Helical minibinder against a DUF4258 domain-containing protein

The surface covered by the binder on this DUF4258 domain-containing protein is a stretch of beta strands bordered by loops and a short helix. The binder is a 74-residue miniprotein with two helices. Every structure and every effect on binding described here is computed rather than measured.

Target sequence: MSNIIPMKAPQPKKLSRQEFKNHVLKLLETGQVKVTAHLRRDHPERAISFRQIEMCLEKGTVQTDPFLNAYGNWQGEIYRHMAGQELIVVAALEWEEQVIVITAFEP

Starting binder sequence: QNEEEEEEDEDDEESEENRENLKRFAKRYSKYVEKYYKKYKKIAAQGGKLSPDERDFIKNIIHILKILLKQLAQ

Modelled complex:
Amino acid sequence: MSNIIPMKAPQPKKLSRQEFKNHVLKLLETGQVKVTAHLRRDHPERAISFRQIEMCLEKGTVQTDPFLNAYGNWQGEIYRHMAGQELIVVAALEWEEQVIVITAFEP
Amino acid sequence: QNEEEEEEDEDDEESEENRENLKRFAKRYSKYVEKYYKKYKKIAAQGGKLSPDERDFIKNIIHILKILLKQLAQ
């Protein structure tokens, strides 16, 4: 009876590129992705859609080691090149809760 | 009591590794800012302006760089 509440894994002090990507994928699969309000408002006329952000999170690669940001969240970049377009999505992990999309841009 | 010293040593190594990652990230974003600063100066000297997309891009990159530099200053 004492352990009926699921326990969250603690946030690690180190996180590899693959581990960062794996956690992004888990949260994406359950829809636990937050895009900031300005990204939602700023995209109707731009080349970068929410769909492209989702595709980059899902199919892109982490090419730079992630780091712990000032808010205590693991932050990294996910890169994707498709059909002559490059995209970088900057994302942070609220550990085991959600992916926060900070920004997205064409490098 | 050596346990605290061991934890501090491990935390120091992990903190230094994270700090090196921050430095690499900050260096890359500084290059983005430098690229657009040079572009802006040329455009401004000719009486022009960055496009809205270019302004948004540089605004976001400067914002990220400020956060990285603030963390590095800690």

Each step edits the parent sequence, meaning the best binder so far, and is compared with it. The starting design has no reliable placement on the target, so its contacts are unknown.

Step 1 is Phe57→Leu, in helix 2. The variant is expected to be about as strong a binder as the parent sequence, which stays in place. Leu57 rests against target Phe105, a reasonable hydrophobic pairing that brings no evident advantage.

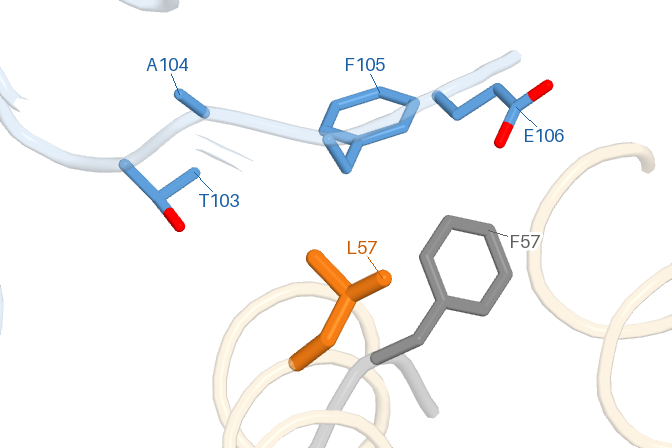
Phe57→Leu, with the old side chain in gray, the new one in orange, and target Thr103, Ala104, Phe105 and Glu106 in blue. Throughout, dashed lines are the polar contacts of just the one model drawn; the text goes by what most predictions agree on, which may be fewer bonds.

Step 2, Leu22→Tyr, puts a larger, more polar side chain into helix 1. A weaker binder is expected, and leucine stays. Neither version docks convincingly, so contacts cannot explain the loss.

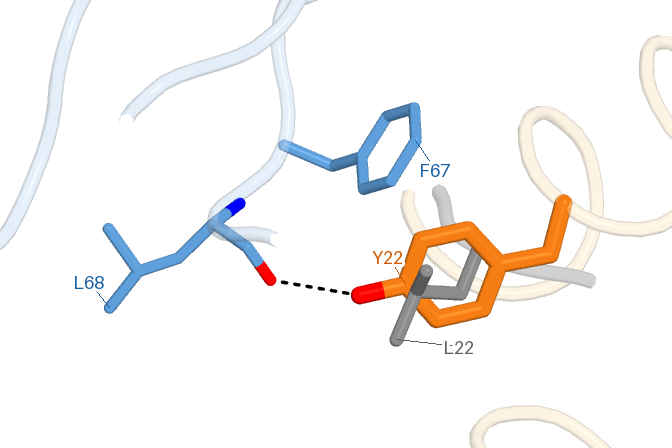
Leu22→Tyr beside target Phe67 and Leu68.

Step 3 removes a negative charge from helix 2 with Asp56→Thr. The result is expected to be a weaker binder and is dropped. Its placement remains uncertain, though threonine's branched side chain may suit the helix poorly.

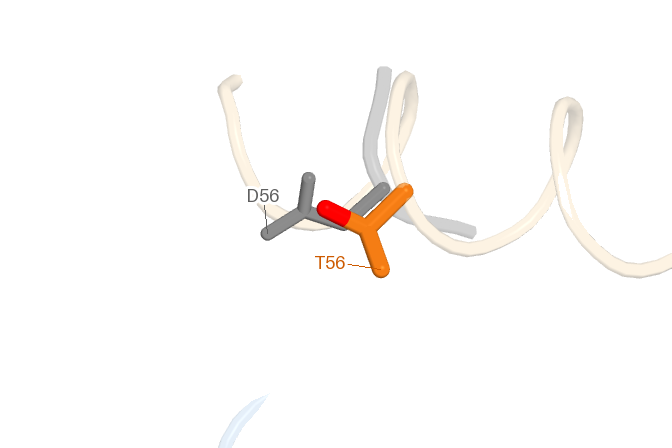
Asp56→Thr, with the old binder overlaid on the new pose and no target residue near enough to draw.

Step 4 combines Pro52→Gly + Ile64→Trp, both in helix 2 and both without known partners. This design is expected to be a stronger binder and becomes the parent sequence. It has a defined pose, with Trp64 lying against target Asn69, Tyr71, Gln75 and Ile102, while Gly52 only grazes target His43 and Glu45. The broad indole ring plausibly anchors the helix, but neither edit is tested alone.

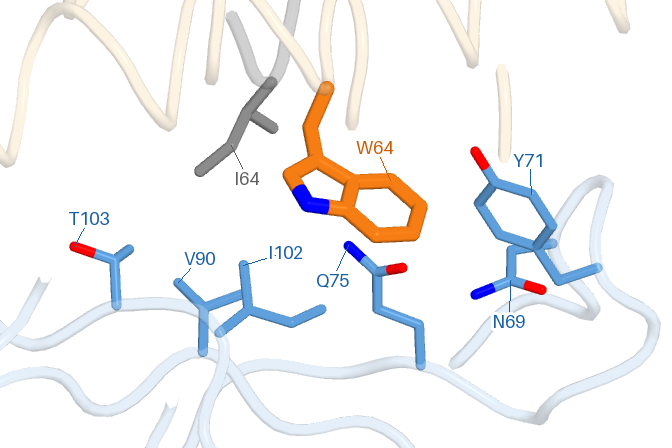
Ile64→Trp among target Asn69, Tyr71, Gln75 and Ile102.

Step 5 is Arg28→His, in helix 1, where the arginine leans on target Thr64 and forms a salt bridge with target Glu77. The variant is expected to be a much weaker binder, so arginine is kept. With histidine, the binder has no dependable pose. Shorter and mostly uncharged, it probably cannot maintain the salt bridge.

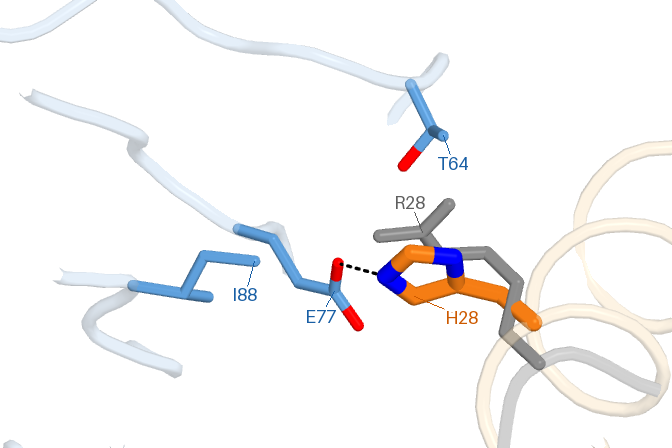
Arg28→His near target Thr64, Glu77 and Ile88.

Step 6 makes Gln71→His near the end of helix 2. The glutamine hydrogen-bonds to the backbone of target Leu68 and Ala70 and touches target Asn69 and Ala70. A much stronger binder is expected, and the edit is carried forward. His71 keeps these contacts except the hydrogen bond to target Ala70. Elsewhere, binder Phe25, Tyr29 and Tyr32 gain packing against target Val90, Phe105 and Ile88 respectively, while binder Asn21, Phe25 and Tyr29 lose contacts with target Phe67, Gly76 and Gln75. The benefit may come from helix 1 settling onto hydrophobic strand residues more than from histidine's own contacts.

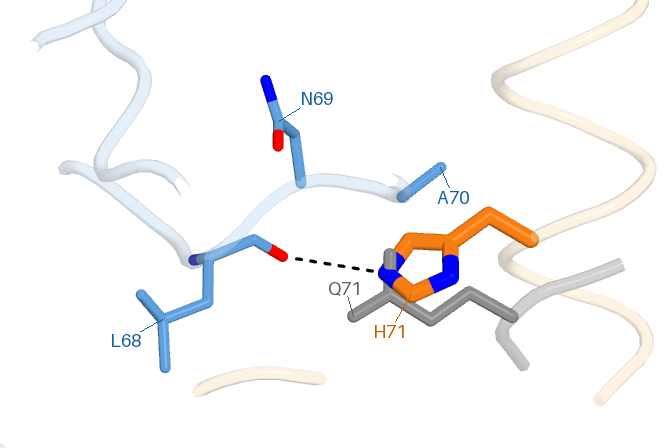
Gln71→His beside target Leu68, Asn69 and Ala70.

Step 7 brings together Arg24→Met + Phe25→Glu + Tyr32→Ile + Ile61→Tyr. Binder Phe25 sits against target Phe67, Glu77 and Val90, and binder Tyr32 against target Ile88, Phe105 and Pro107. Binder Arg24 and Ile61 merely brush target Asp65 and Thr103 respectively. The combination is expected to be a far weaker binder and is discarded. No reliable pose remains. Placing glutamate on a largely hydrophobic patch beside an acidic residue is a likely cause, though the edits cannot be separated.

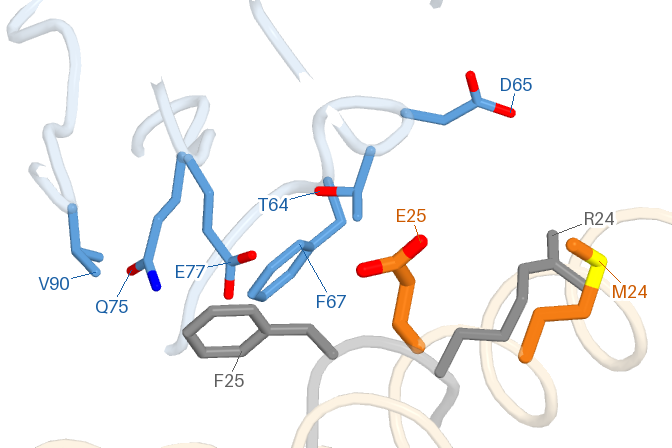
Phe25→Glu + Arg24→Met near target Asp65, Phe67, Glu77 and Val90.

Step 8 is His63→Glu + His71→Gln, both in helix 2. His63 has no lasting target contact, while His71 bonds to the backbone of target Leu68 and touches target Asn69 and Ala70. The expectation is a much weaker binder, and the parent sequence stands. Glu63 finds no steady partner and Gln71 bonds to the backbone of target Leu68 and Ala70, but the binder shifts. Its Tyr29 and Tyr32 lose hydrophobic packing, and its Glu17 approaches the like-charged target Asp65. These costs seem to outweigh new contacts, including a salt bridge from binder Lys39 to target Glu45. Neither edit can be blamed alone.

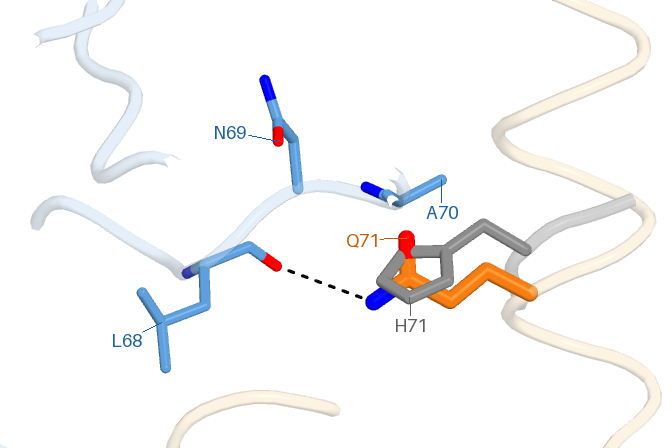
His71→Gln beside target Leu68, Asn69 and Ala70.

Step 9, His71→Trp, replaces the same histidine at target Leu68, Asn69 and Ala70. This variant is expected to be a far weaker binder and is set aside. It no longer docks in a defined way, perhaps because the double ring is too bulky for this turn of the target.

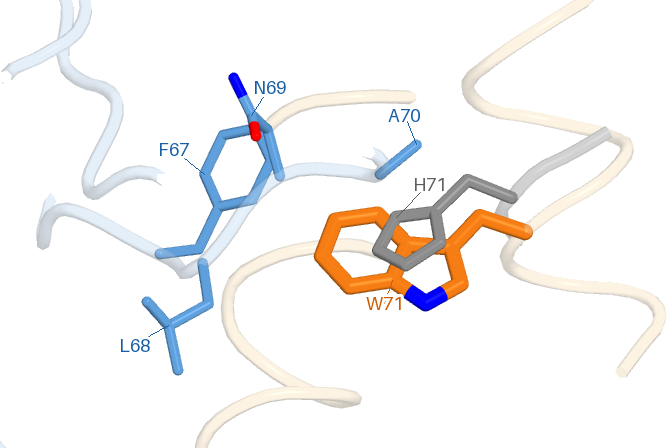
His71→Trp with target Phe67, Leu68, Asn69 and Ala70.

Step 10 pairs Asn21→Phe + Asp56→Thr. In helix 1, Asn21 touches target Asp65 and hydrogen-bonds to the backbone of target Pro66. Binder Asp56 meets target His38 and forms a salt bridge with target Arg41. A much weaker binder is expected, so neither edit is kept. The placement becomes uncertain. Phenylalanine cannot offer a side-chain hydrogen bond and threonine has no charge, so either loss could matter.

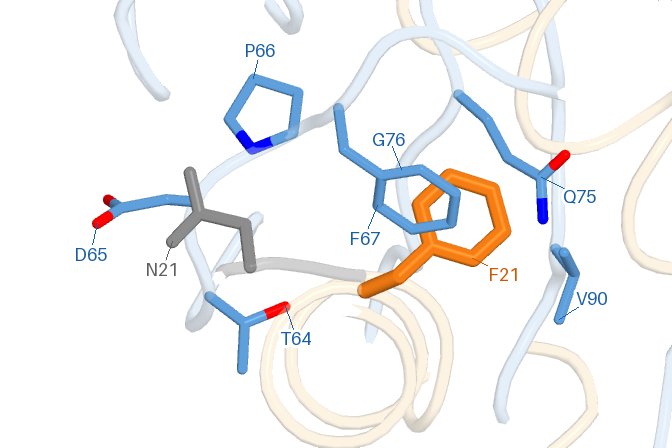
Asn21→Phe, overlaid on the earlier pose, near target Asp65, Pro66 and Phe67.

Step 11 changes that asparagine alone, with Asn21→Lys next to target Asp65 and Pro66. The design is expected to be a much weaker binder, and asparagine stays. Lys21 makes no lasting contact, and binder His71 loses its hold on target Leu68 and Asn69. A short amide that reaches the backbone appears to fit here better than a long cation, despite the nearby aspartate.

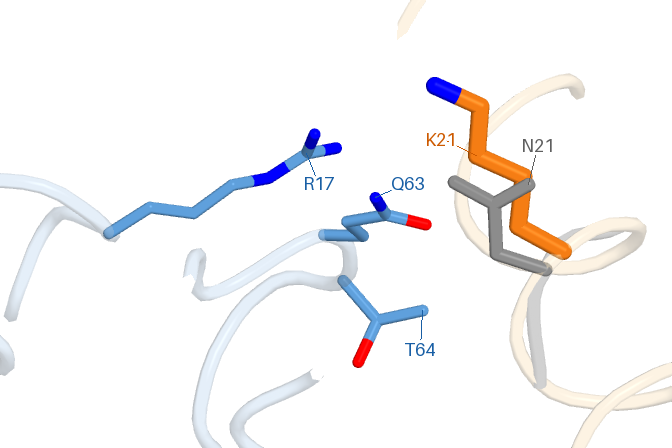
Asn21→Lys, with the old binder overlaid on the new pose, near target Arg17, Gln63 and Thr64.

Step 12 is Asn18→Met + Asp53→Leu + Asp56→Tyr + Asn60→Ser. In helix 1, Asn18 lies against target Phe67 and Leu68 and bonds to the latter's backbone. In helix 2, Asp53 pairs with target Arg46 beside His43, Asp56 pairs with target Arg41 beside His38, and Asn60 hydrogen-bonds to target Thr103 and the Ile102 backbone. The result is expected to be a far weaker binder and is dropped. It has no trustworthy pose, plausibly because so many polar links are disturbed together.

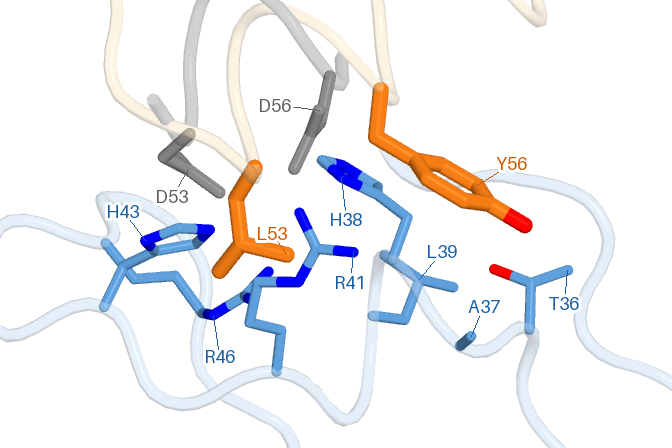
Asp56→Tyr + Asp53→Leu, overlaid on the earlier pose, near target His38, Arg41, His43 and Arg46.

Step 13 is Tyr29→Phe + Gln46→Ser + Asp53→Tyr + His71→Gln. In helix 1, Tyr29 touches target Phe105 and Gln46 has no steady partner. Binder Asp53 contacts target His43 and Arg46, and binder His71 meets target Leu68 through Ala70. This design is expected to be a stronger binder, and all the edits pass into the parent sequence. Phe29 reaches target Thr103 as well as Phe105, while Ser46 stays free. Tyr53 gives up the salt bridge and lies against target Arg41 and His43. Gln71 bonds to the backbone of target Leu68 and Ala70, so histidine appears dispensable in this setting. The less polar ring at binder position 29 may fit the strand better, but it is not tested alone.

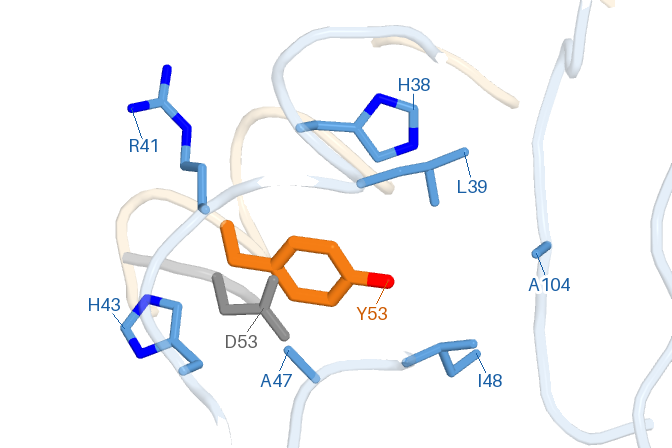
Asp53→Tyr among target His38, Leu39, Arg41 and His43.

Step 14 reverses one of those edits with Tyr53→Asp, removing the ring from target Arg41 and His43. Binding is expected to be essentially unchanged, and tyrosine stays. Asp53 now sits near the like-charged target Glu45 without regaining its salt bridge. This tolerance suggests that the previous gain owes little to the tyrosine.

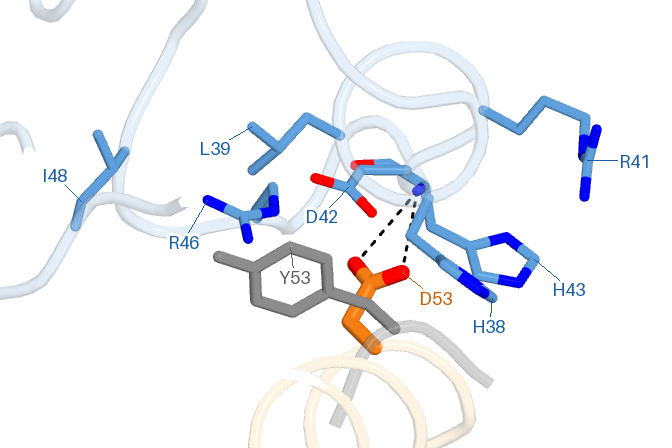
Tyr53→Asp near target Arg41, Asp42, His43 and Arg46.

Step 15 combines Tyr32→Arg + Tyr53→Asp + Asn60→Tyr + Ile67→Asp. Binder Tyr32 covers target Ile88, Phe105 and Pro107. In helix 2, Tyr53 meets target Arg41 and His43, Asn60 now touches target His38, and Ile67 rests on target Tyr71. A far weaker binder is expected, and the set is discarded. The variant has no settled pose. Since the edit at position 53 is tolerated alone, the charges replacing hydrophobic contacts at 32 and 67 are likelier causes, though neither is isolated.

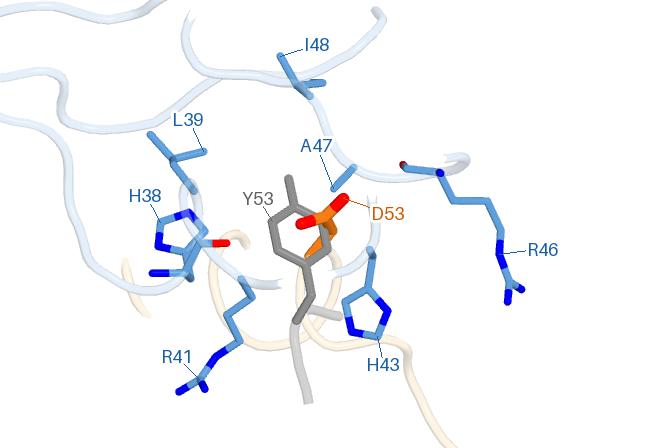
Tyr53→Asp, overlaid on the earlier pose, near target His38, Arg41, His43 and Arg46.

Step 16 makes Asn60→Tyr alone, at the contact with target His38. The variant is expected to be a comparable binder, so the parent sequence is retained. Tyr60 spreads over target Thr36, His38, Ile102 and Thr103, and the backbone of binder Gly52 gains a hydrogen bond to target Glu45. There seems to be room for a ring here, but the contacts do not explain why it brings no benefit.

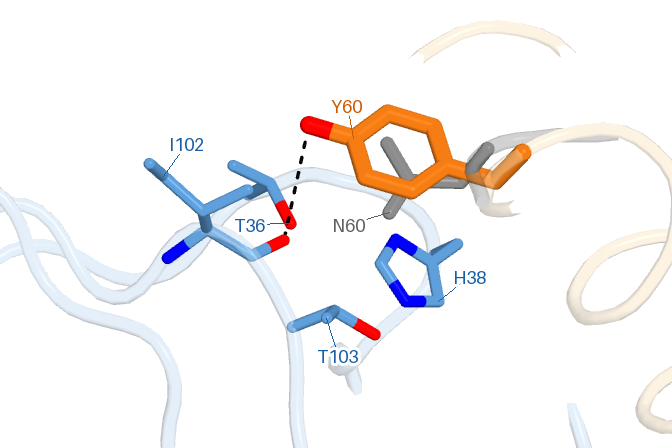
Asn60→Tyr among target Thr36, His38, Ile102 and Thr103.

Step 17 is Tyr36→Val, in helix 1, where the tyrosine lies against target Phe105 and hydrogen-bonds to the backbone of target Glu106. This is expected to be a much weaker binder, and tyrosine is kept. Val36 makes no steady contact, and binder Asn21, Lys35 and Ile61 lose interactions with target Asp65, Pro107 and Thr103 respectively. Valine lacks both the reach and the hydroxyl, which probably loosens the wider interface.

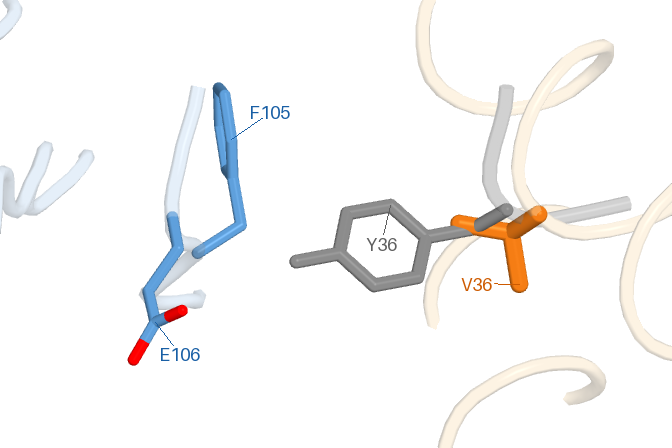
Tyr36→Val beside target Phe105 and Glu106.

The best design overall comes from step 13 and differs from the start by Tyr29→Phe + Gln46→Ser + Pro52→Gly + Asp53→Tyr + Ile64→Trp. It has a confidently modelled interface and is expected to be a much stronger binder than the starting design.

Final binder sequence: QNEEEEEEDEDDEESEENRENLKRFAKRFSKYVEKYYKKYKKIAASGGKLSGYERDFIKNIIHWLKILLKQLAQ

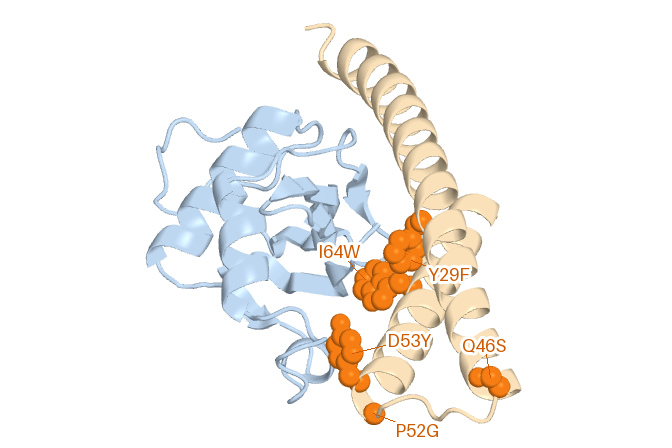
The final complex, with the target in pale blue, the binder in pale orange, and side chains that differ from the start as orange spheres.

The predictions favor a binder that lays aromatic side chains across the target's strands. On helix 1, Phe25 covers target Phe67 and Val90, while binder Phe29, Tyr32 and Tyr36 gather around target Phe105. On helix 2, Trp64 meets target Tyr71 and Ile102, supported by binder Ile67. Around this core they favor matched polar groups: binder Arg28 and Asp56 opposite target Glu77 and Arg41, short amides at binder positions 18 and 21 for the backbone of target Leu68 and Pro66, and glutamine or histidine at binder position 71, depending on the surrounding sequence.

Binder positions 53 and 60 appear more permissive, and extra contacts there need not improve predicted binding. The predictions argue against shortening binder Arg28 or Tyr36, putting lysine at 21 or tryptophan at 71, and, on the less direct evidence of combined edits, placing charges at the hydrophobic binder positions 25, 32 and 67.